# Designing a minibinder against an ankyrin repeat protein

The target is an ankyrin repeat domain-containing protein from Bacillaceae, and the sequence used here may be a single domain of it. Its site spans helices and loops, with aromatic side chains lying among acidic and other polar ones.

Target sequence: MDYLKLLRAENVSGLDEYLETHDVNEEINEQSLLYWAVYENNFAFTQRLIHHGVNINKKDKLGRTALHIACYFGFYDIAELLLQHHAIADDTCFERASKGWDGHYQSEVIDLLREYVQ

The starting design is a 67-residue minibinder with two helices: MSESEEREKFKEEAKGILEIVREQKKELRELKKEMKKAGASKEAFDDWTHIMFKLSKAEFHLIFASN

Computed backbone of the complex, before any changes:
Amino acid sequence: MDYLKLLRAENVSGLDEYLETHDVNEEINEQSLLYWAVYENNFAFTQRLIHHGVNINKKDKLGRTALHIACYFGFYDIAELLLQHHAIADDTCFERASKGWDGHYQSEVIDLLREYVQ
Amino acid sequence: MSESEEREKFKEEAKGILEIVREQKKELRELKKEMKKAGASKEAFDDWTHIMFKLSKAEFHLIFASN
Repeated sequence: MDYLKLLRAENVSGLDEYLETHDVNEEINEQSLLYWAVYENNFAFTQRLIHHGVNINKKDKLGRTALHIACYFGFYDIAELLLQHHAIADDTCFERASKGWDGHYQSEVIDLLREYVQ
Repeated sequence: MSESEEREKFKEEAKGILEIVREQKKELRELKKEMKKAGASKEAFDDWTHIMFKLSKAEFHLIFASN
């Protein structure tokens, strides 16, 4: 069973089956399952991984968390979901949202982050 | 128009569409707040969620089409 094929097919029931025999915190191509779900802006997979107890604040080898990735791309609904489940809104989150994938300030994500910092 | 110029024009148009999608998602988030206040049905929230998921998939593809 291939996680990335399941992700791209948005096959949520296949994900539940996959996680019966795989660690929710495993890595594929040196990135977590959560990283891939967030990178592809897949809310359903992100939510299911959280439900299965994924380490929400796990850092990749570049020190990036899933929330950093969501902030960089301006994926508001993913960022909100992660924050609601205790993702850490740190200075890097604000930096990534301020100079996102296209170099522009992402005000809605910034406002969202402020709700969870203080 | 050269192939390079056509690609750049496509990227600019994809960015414009991305901003429209993000604006529509913003309006839908405001609608959800009003639905909560009004006590909307489970079916209404399920429809909202389905629409947001489809817009999120478009958002992802538009980001990479605009690169």

Binder helix 1 faces target Y76, D77 and E108, while helix 2 runs past target Y39, E40, N41, F43 and F75. Both reach target F73 and W101. All structures and binding effects described here are computational estimates that experiments would have to confirm.

Each candidate is compared with the parent sequence, meaning the best design so far. Residues belong to the binder unless identified as the target's.

## The middle of helix 2

The first candidate carries E59K, which is predicted to be severely damaging. In the parent sequence, E59 hydrogen-bonds to target N41 and rests against target F75. With lysine, the binder cannot be placed reliably. Lysine is longer, reverses the charge and cannot accept a hydrogen bond, any of which could make it a poor fit. E59 stays.

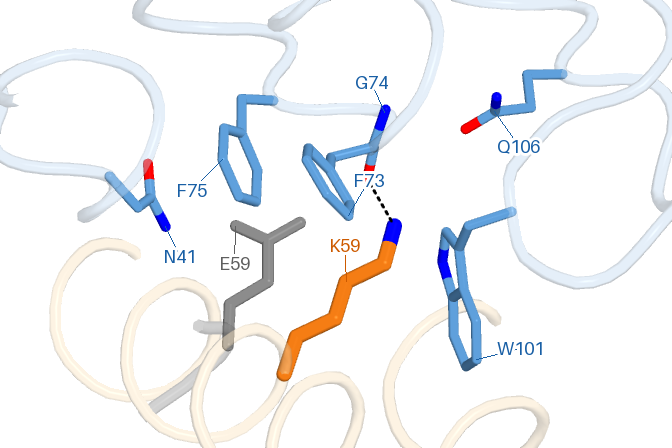
E59K, with the old side chain in gray, the new one in orange, and target residues including N41, G74 and F75 in blue. Throughout, dashed lines are the polar contacts of just the one model drawn; the text counts only contacts that most of the models share.

Next door, F60W is predicted to be tolerated. F60 lies against target Y39 and E40. Tryptophan keeps these contacts, reaches target N41 and hydrogen-bonds to the backbone of target Y39. The larger ring appears to fit, but its extra contacts bring no clear benefit, so it is not adopted.

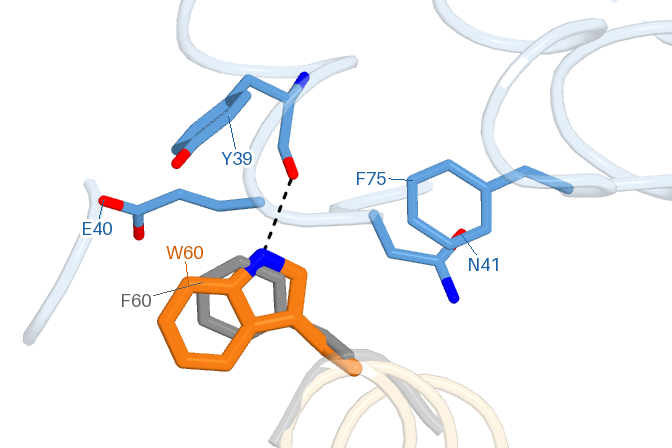
F60W beside target Y39, E40, N41 and F75.

## The early part of helix 1

With K15G, the binder is less likely to bind, by the model. K15 only grazes target W101, so its contact hardly explains why the candidate lacks a dependable binding position. Glycine favors a flexible backbone and may loosen helix 1. The parent sequence stands.

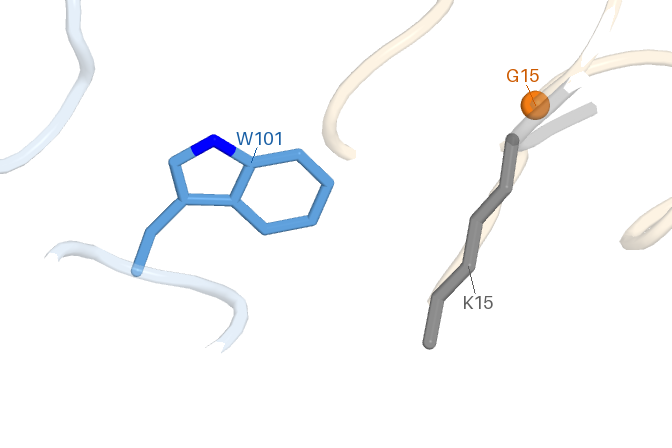
K15G near target W101.

E13K leaves predicted affinity essentially unchanged. Neither glutamate nor lysine makes a lasting contact with the target, which probably explains why a charge reversal matters so little here. The edit is not carried forward.

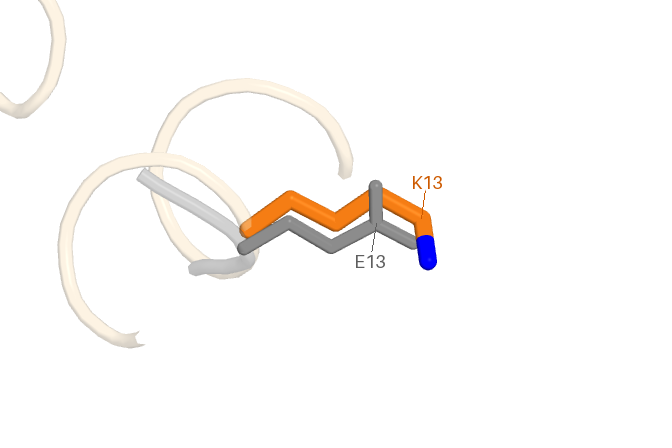
E13K, with no target residue close enough to be shown.

## The end of helix 2 and the central face

S66A, near the end of helix 2, is predicted to be tolerated. Serine brushes target W101, whereas alanine settles against it. Meanwhile, N67 loses its contact with that ring, so gain and loss may cancel. The parent sequence is retained.

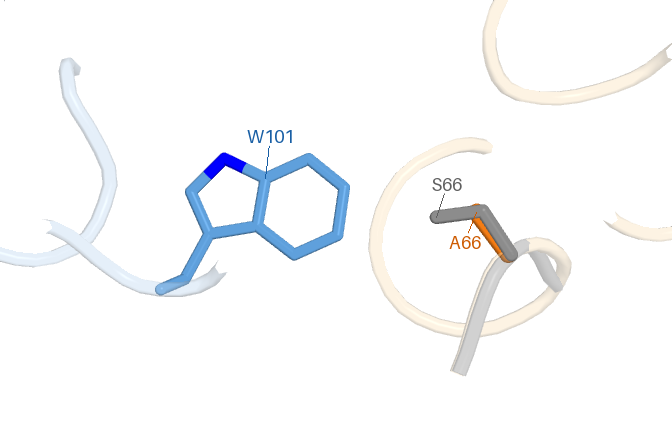
S66A beside target W101.

A candidate combining R22L, K57H and S66L has far lower predicted affinity. In the parent sequence, R22 hydrogen-bonds to the backbone of target F73 and touches target G74, while K57 forms a salt bridge with target E10. Leucine's side chain cannot hydrogen-bond, and histidine is shorter than lysine and mostly neutral. These are plausible costs, but no reliable complex emerges, and they cannot be separated from the added bulk at 66. All are discarded.

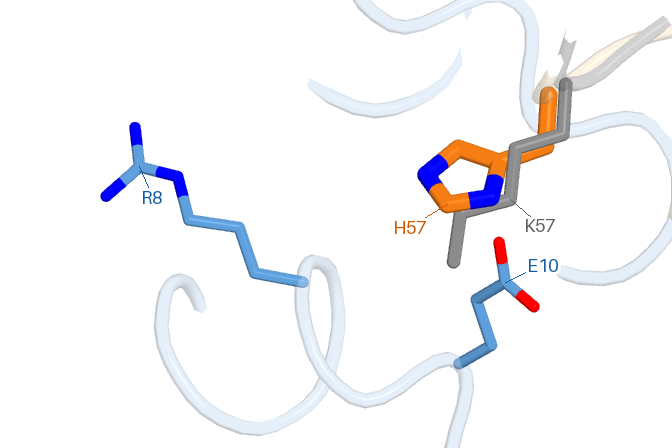
K57H near target R8 and E10.

Together, R22V, F53K and F60H are predicted to be damaging. Valine removes arginine's hydrogen-bonding group, lysine puts a charge where F53 meets target F43 and A44, and histidine offers target Y39 and E40 a smaller, more polar ring. The binder's placement becomes uncertain, and any of the edits could be responsible. None is kept.

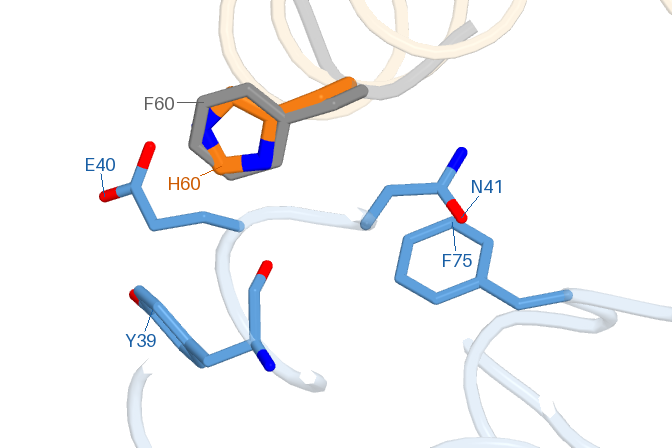
F60H beside target Y39, E40, N41 and F75.

S66I leaves the binder about as likely to bind, by the model. Unlike alanine, the branched isoleucine finds no consistent contact with target W101, and elsewhere K26 stops packing against target E108. A larger hydrophobic group at 66 thus offers no evident gain, and the edit is set aside.

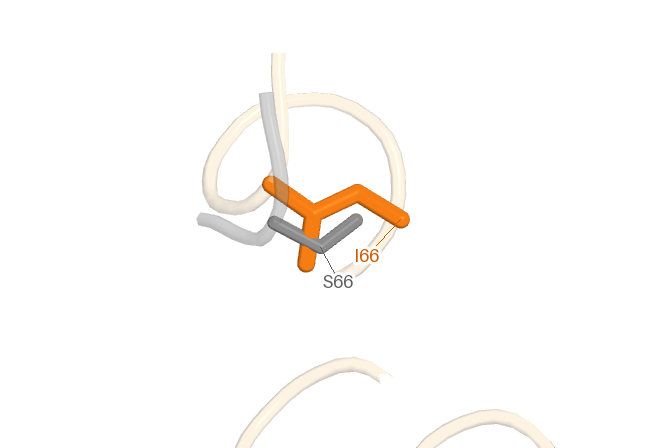
S66I, with the old binder overlaid on the new pose and no target residue near enough to be drawn.

## Helix 2 from target F43 to target W101

M52R is predicted to be strongly advantageous. Methionine scarcely reaches target D77, whereas arginine lies against both target F43 and D77. Elsewhere, R22 gains a hydrogen bond to target Q106. Arginine's long chain and flat, positive tip plausibly suit an aromatic ring next to an acid, although no salt bridge is seen here. This candidate becomes the parent sequence.

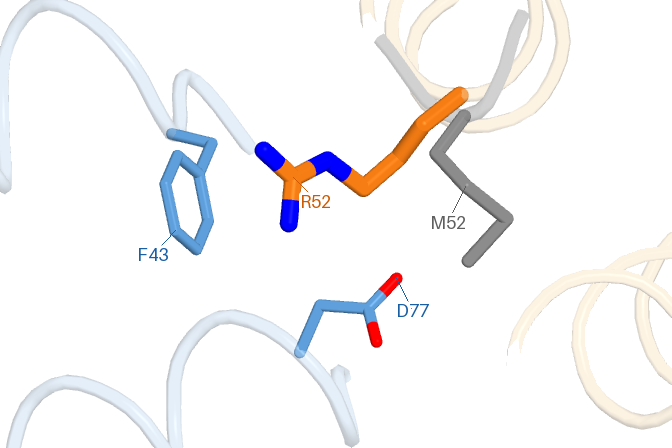
M52R beside target F43 and D77.

At the binder's terminal residue, just beyond helix 2, N67M gives higher predicted affinity. In the current parent sequence, asparagine only skims target W101, while methionine packs against it. A flexible, nonpolar side chain probably covers the indole ring better than a short amide does. The edit joins M52R in the parent sequence.

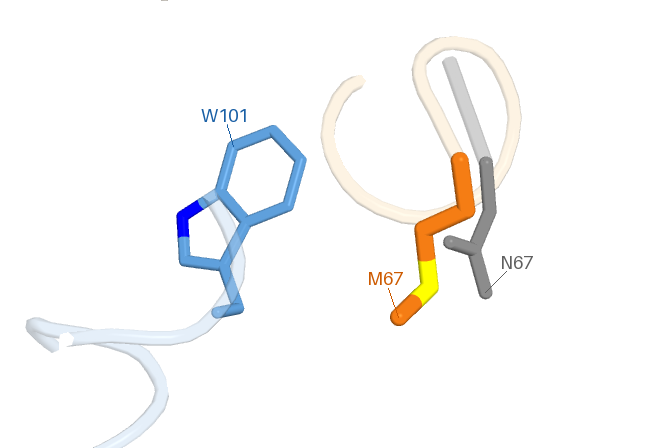
N67M beside target W101.

The combination of L18M, S66K and M67E makes the binder far less likely to bind, by the model. L18, S66 and M67 all rest on target W101 in the parent sequence. Afterwards the binder sits differently: M18 and E67 have no stable partners, and K66 only grazes target L62. Charged groups may disrupt the largely nonpolar cluster around target W101, though L18M could also contribute. The edits are dropped.

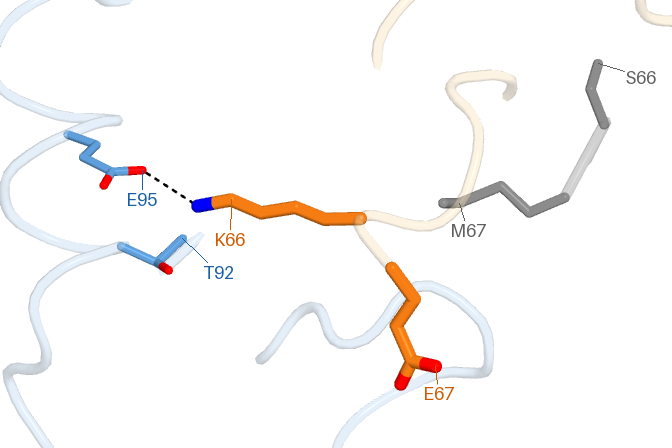
S66K and M67E near target T92 and E95, with the old binder overlaid on the new pose.

F60L is predicted to be tolerated. Leucine keeps the contact with target E40 but loses the one with target Y39. Since tryptophan is also tolerated, position 60 seems to accept hydrophobic side chains of quite different sizes, aromatic or not. F60 remains.

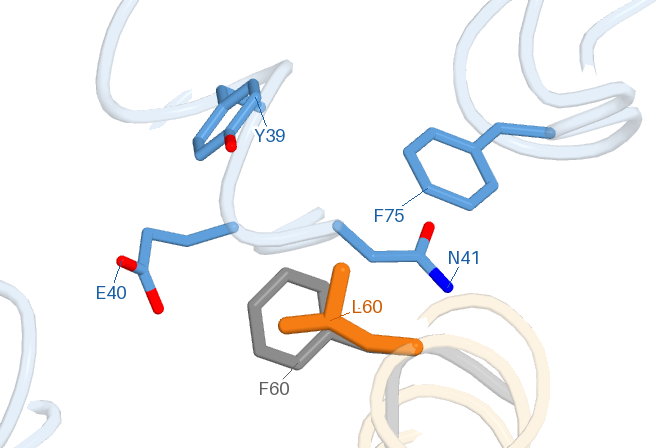
F60L beside target Y39, E40, N41 and F75.

With F53A, E59Q and S66A together, predicted affinity is higher. F53, which by now lies against target E10, gives way to an alanine with no regular contact. Q59 preserves the hydrogen bond to target N41 and the packing on target F75, and adds a hydrogen bond to the backbone of target G74. A66 meets target W101 as serine does, while R22 loses its bond to the backbone of target F73.

Glutamine can donate as well as accept hydrogen bonds, which may suit this loop, but the gain cannot be assigned to one edit. All three enter the parent sequence.

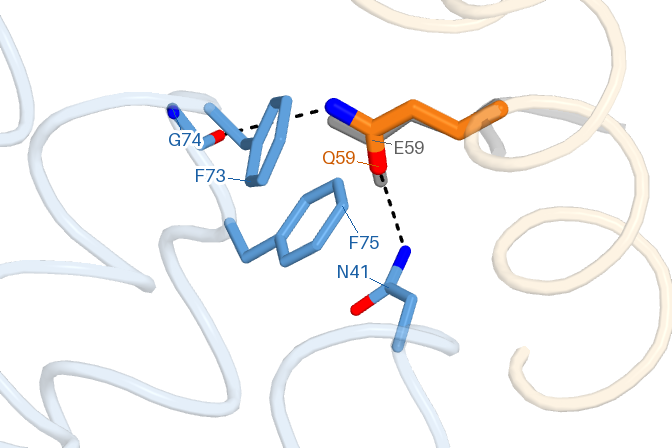
E59Q among target N41, F73, G74 and F75.

F64R makes little difference to predicted affinity. Phenylalanine sits against target Y39 and F73, whereas arginine has only a glancing contact with target Y39. The contacts do not explain why losing this packing costs so little. F64 is retained.

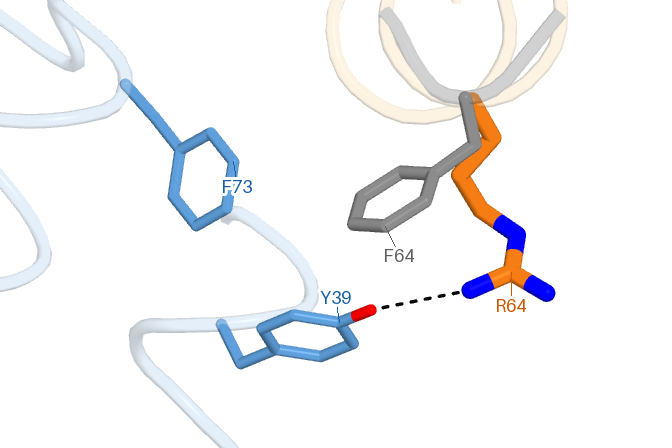
F64R near target Y39 and F73.

## Helix 1 and the acidic patch

K26R, Q59R and A66M are jointly predicted to be severely damaging. The parent sequence pairs K26 with target E108, bonds Q59 to target N41 and G74, and sets A66 against target W101. The candidate has no trustworthy bound arrangement. Q59R is a reasonable suspect because, like E59K, it puts a long cation at 59, but the other edits are not tested alone. None is adopted.

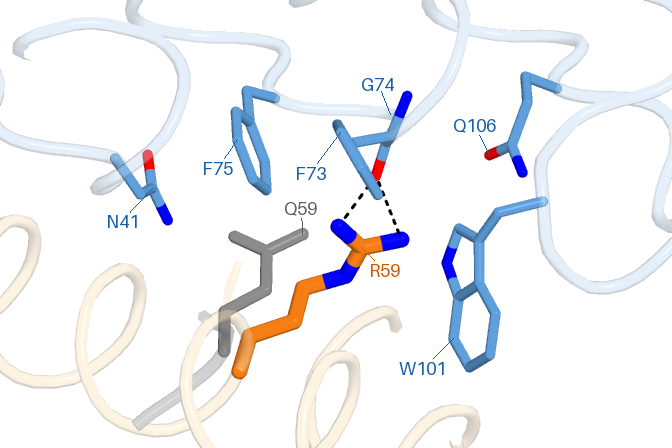
Q59R among target residues including N41, F73, G74 and F75.

R29P gives far lower predicted affinity. R29 lies along target Y76 and forms salt bridges with target D77 and E108. Proline keeps none of this, and R52 also loses its contact with target D77. Proline lacks the backbone NH that a helix needs for hydrogen bonding, so distortion of helix 1 may compound the lost charge pairing. R29 stays.

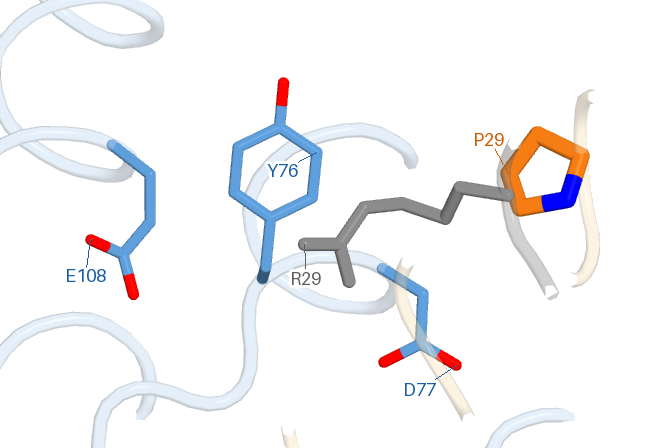
R29P near target Y76, D77 and E108.

R22K is predicted to be tolerated. In this parent sequence, R22 only brushes target W101, D102 and H104, and lysine makes a similarly faint contact with target Q106. Exchanging one cation for another probably matters little at such a loosely engaged position. The edit is not kept.

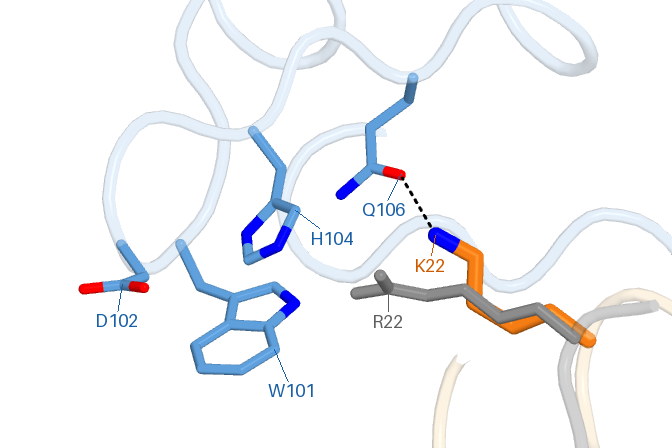
R22K near target W101, D102, H104 and Q106.

A candidate with R22P, R29Q and A66S is much less likely to bind, by the model. No convincing complex forms, so the explanation rests on the parent sequence. Proline may distort helix 1, glutamine cannot replace the salt bridges from R29 to target D77 and E108, and serine adds polarity beside target W101. Serine at 66 is compatible with earlier parent sequences, making the helix 1 edits the likelier causes. All are discarded.

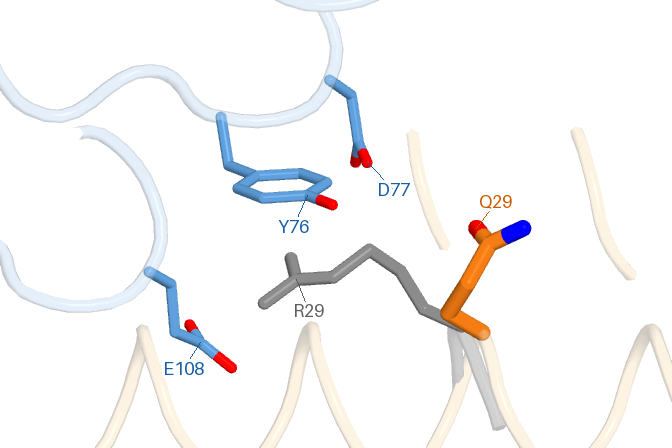
R29Q near target Y76, D77 and E108, with the candidate overlaid on the earlier design's pose.

## The whole interface

The best design carries M52R, F53A, E59Q, S66A and N67M. Its predicted affinity is far higher than that of the starting design, and its interface is modelled with confidence.

Final sequence: MSESEEREKFKEEAKGILEIVREQKKELRELKKEMKKAGASKEAFDDWTHIRAKLSKAQFHLIFAAM

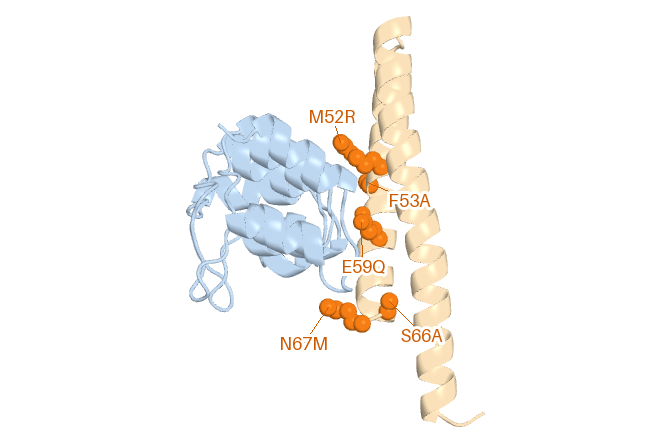
The final complex, with the target in pale blue, the binder in pale orange and side chains that differ from the start as orange spheres.

The predictions favor long, positive side chains facing the target's acidic patch. K25 pairs with target D77, K26 with target E108, and R29 with both, while R52 spans target F43 and D77. Single edits support R29 and R52 most directly.

Around target W101, they favor nonpolar packing from L18, I63, A66 and M67, with I63 also covering target F73 and F75. At target N41, where S56 contributes a backbone hydrogen bond, position 59 appears to need a side chain that can accept a hydrogen bond. Glutamine fills that role in the best design, though its benefit is seen only alongside other edits. F60 and F64 cover target Y39 with more latitude, since leucine or tryptophan is tolerated at 60 and arginine at 64.

The predictions argue against a long cation at 59 and against glycine or proline within helix 1. On the weaker evidence of combined edits, they also disfavor charged residues at 66 and 67, beside target W101.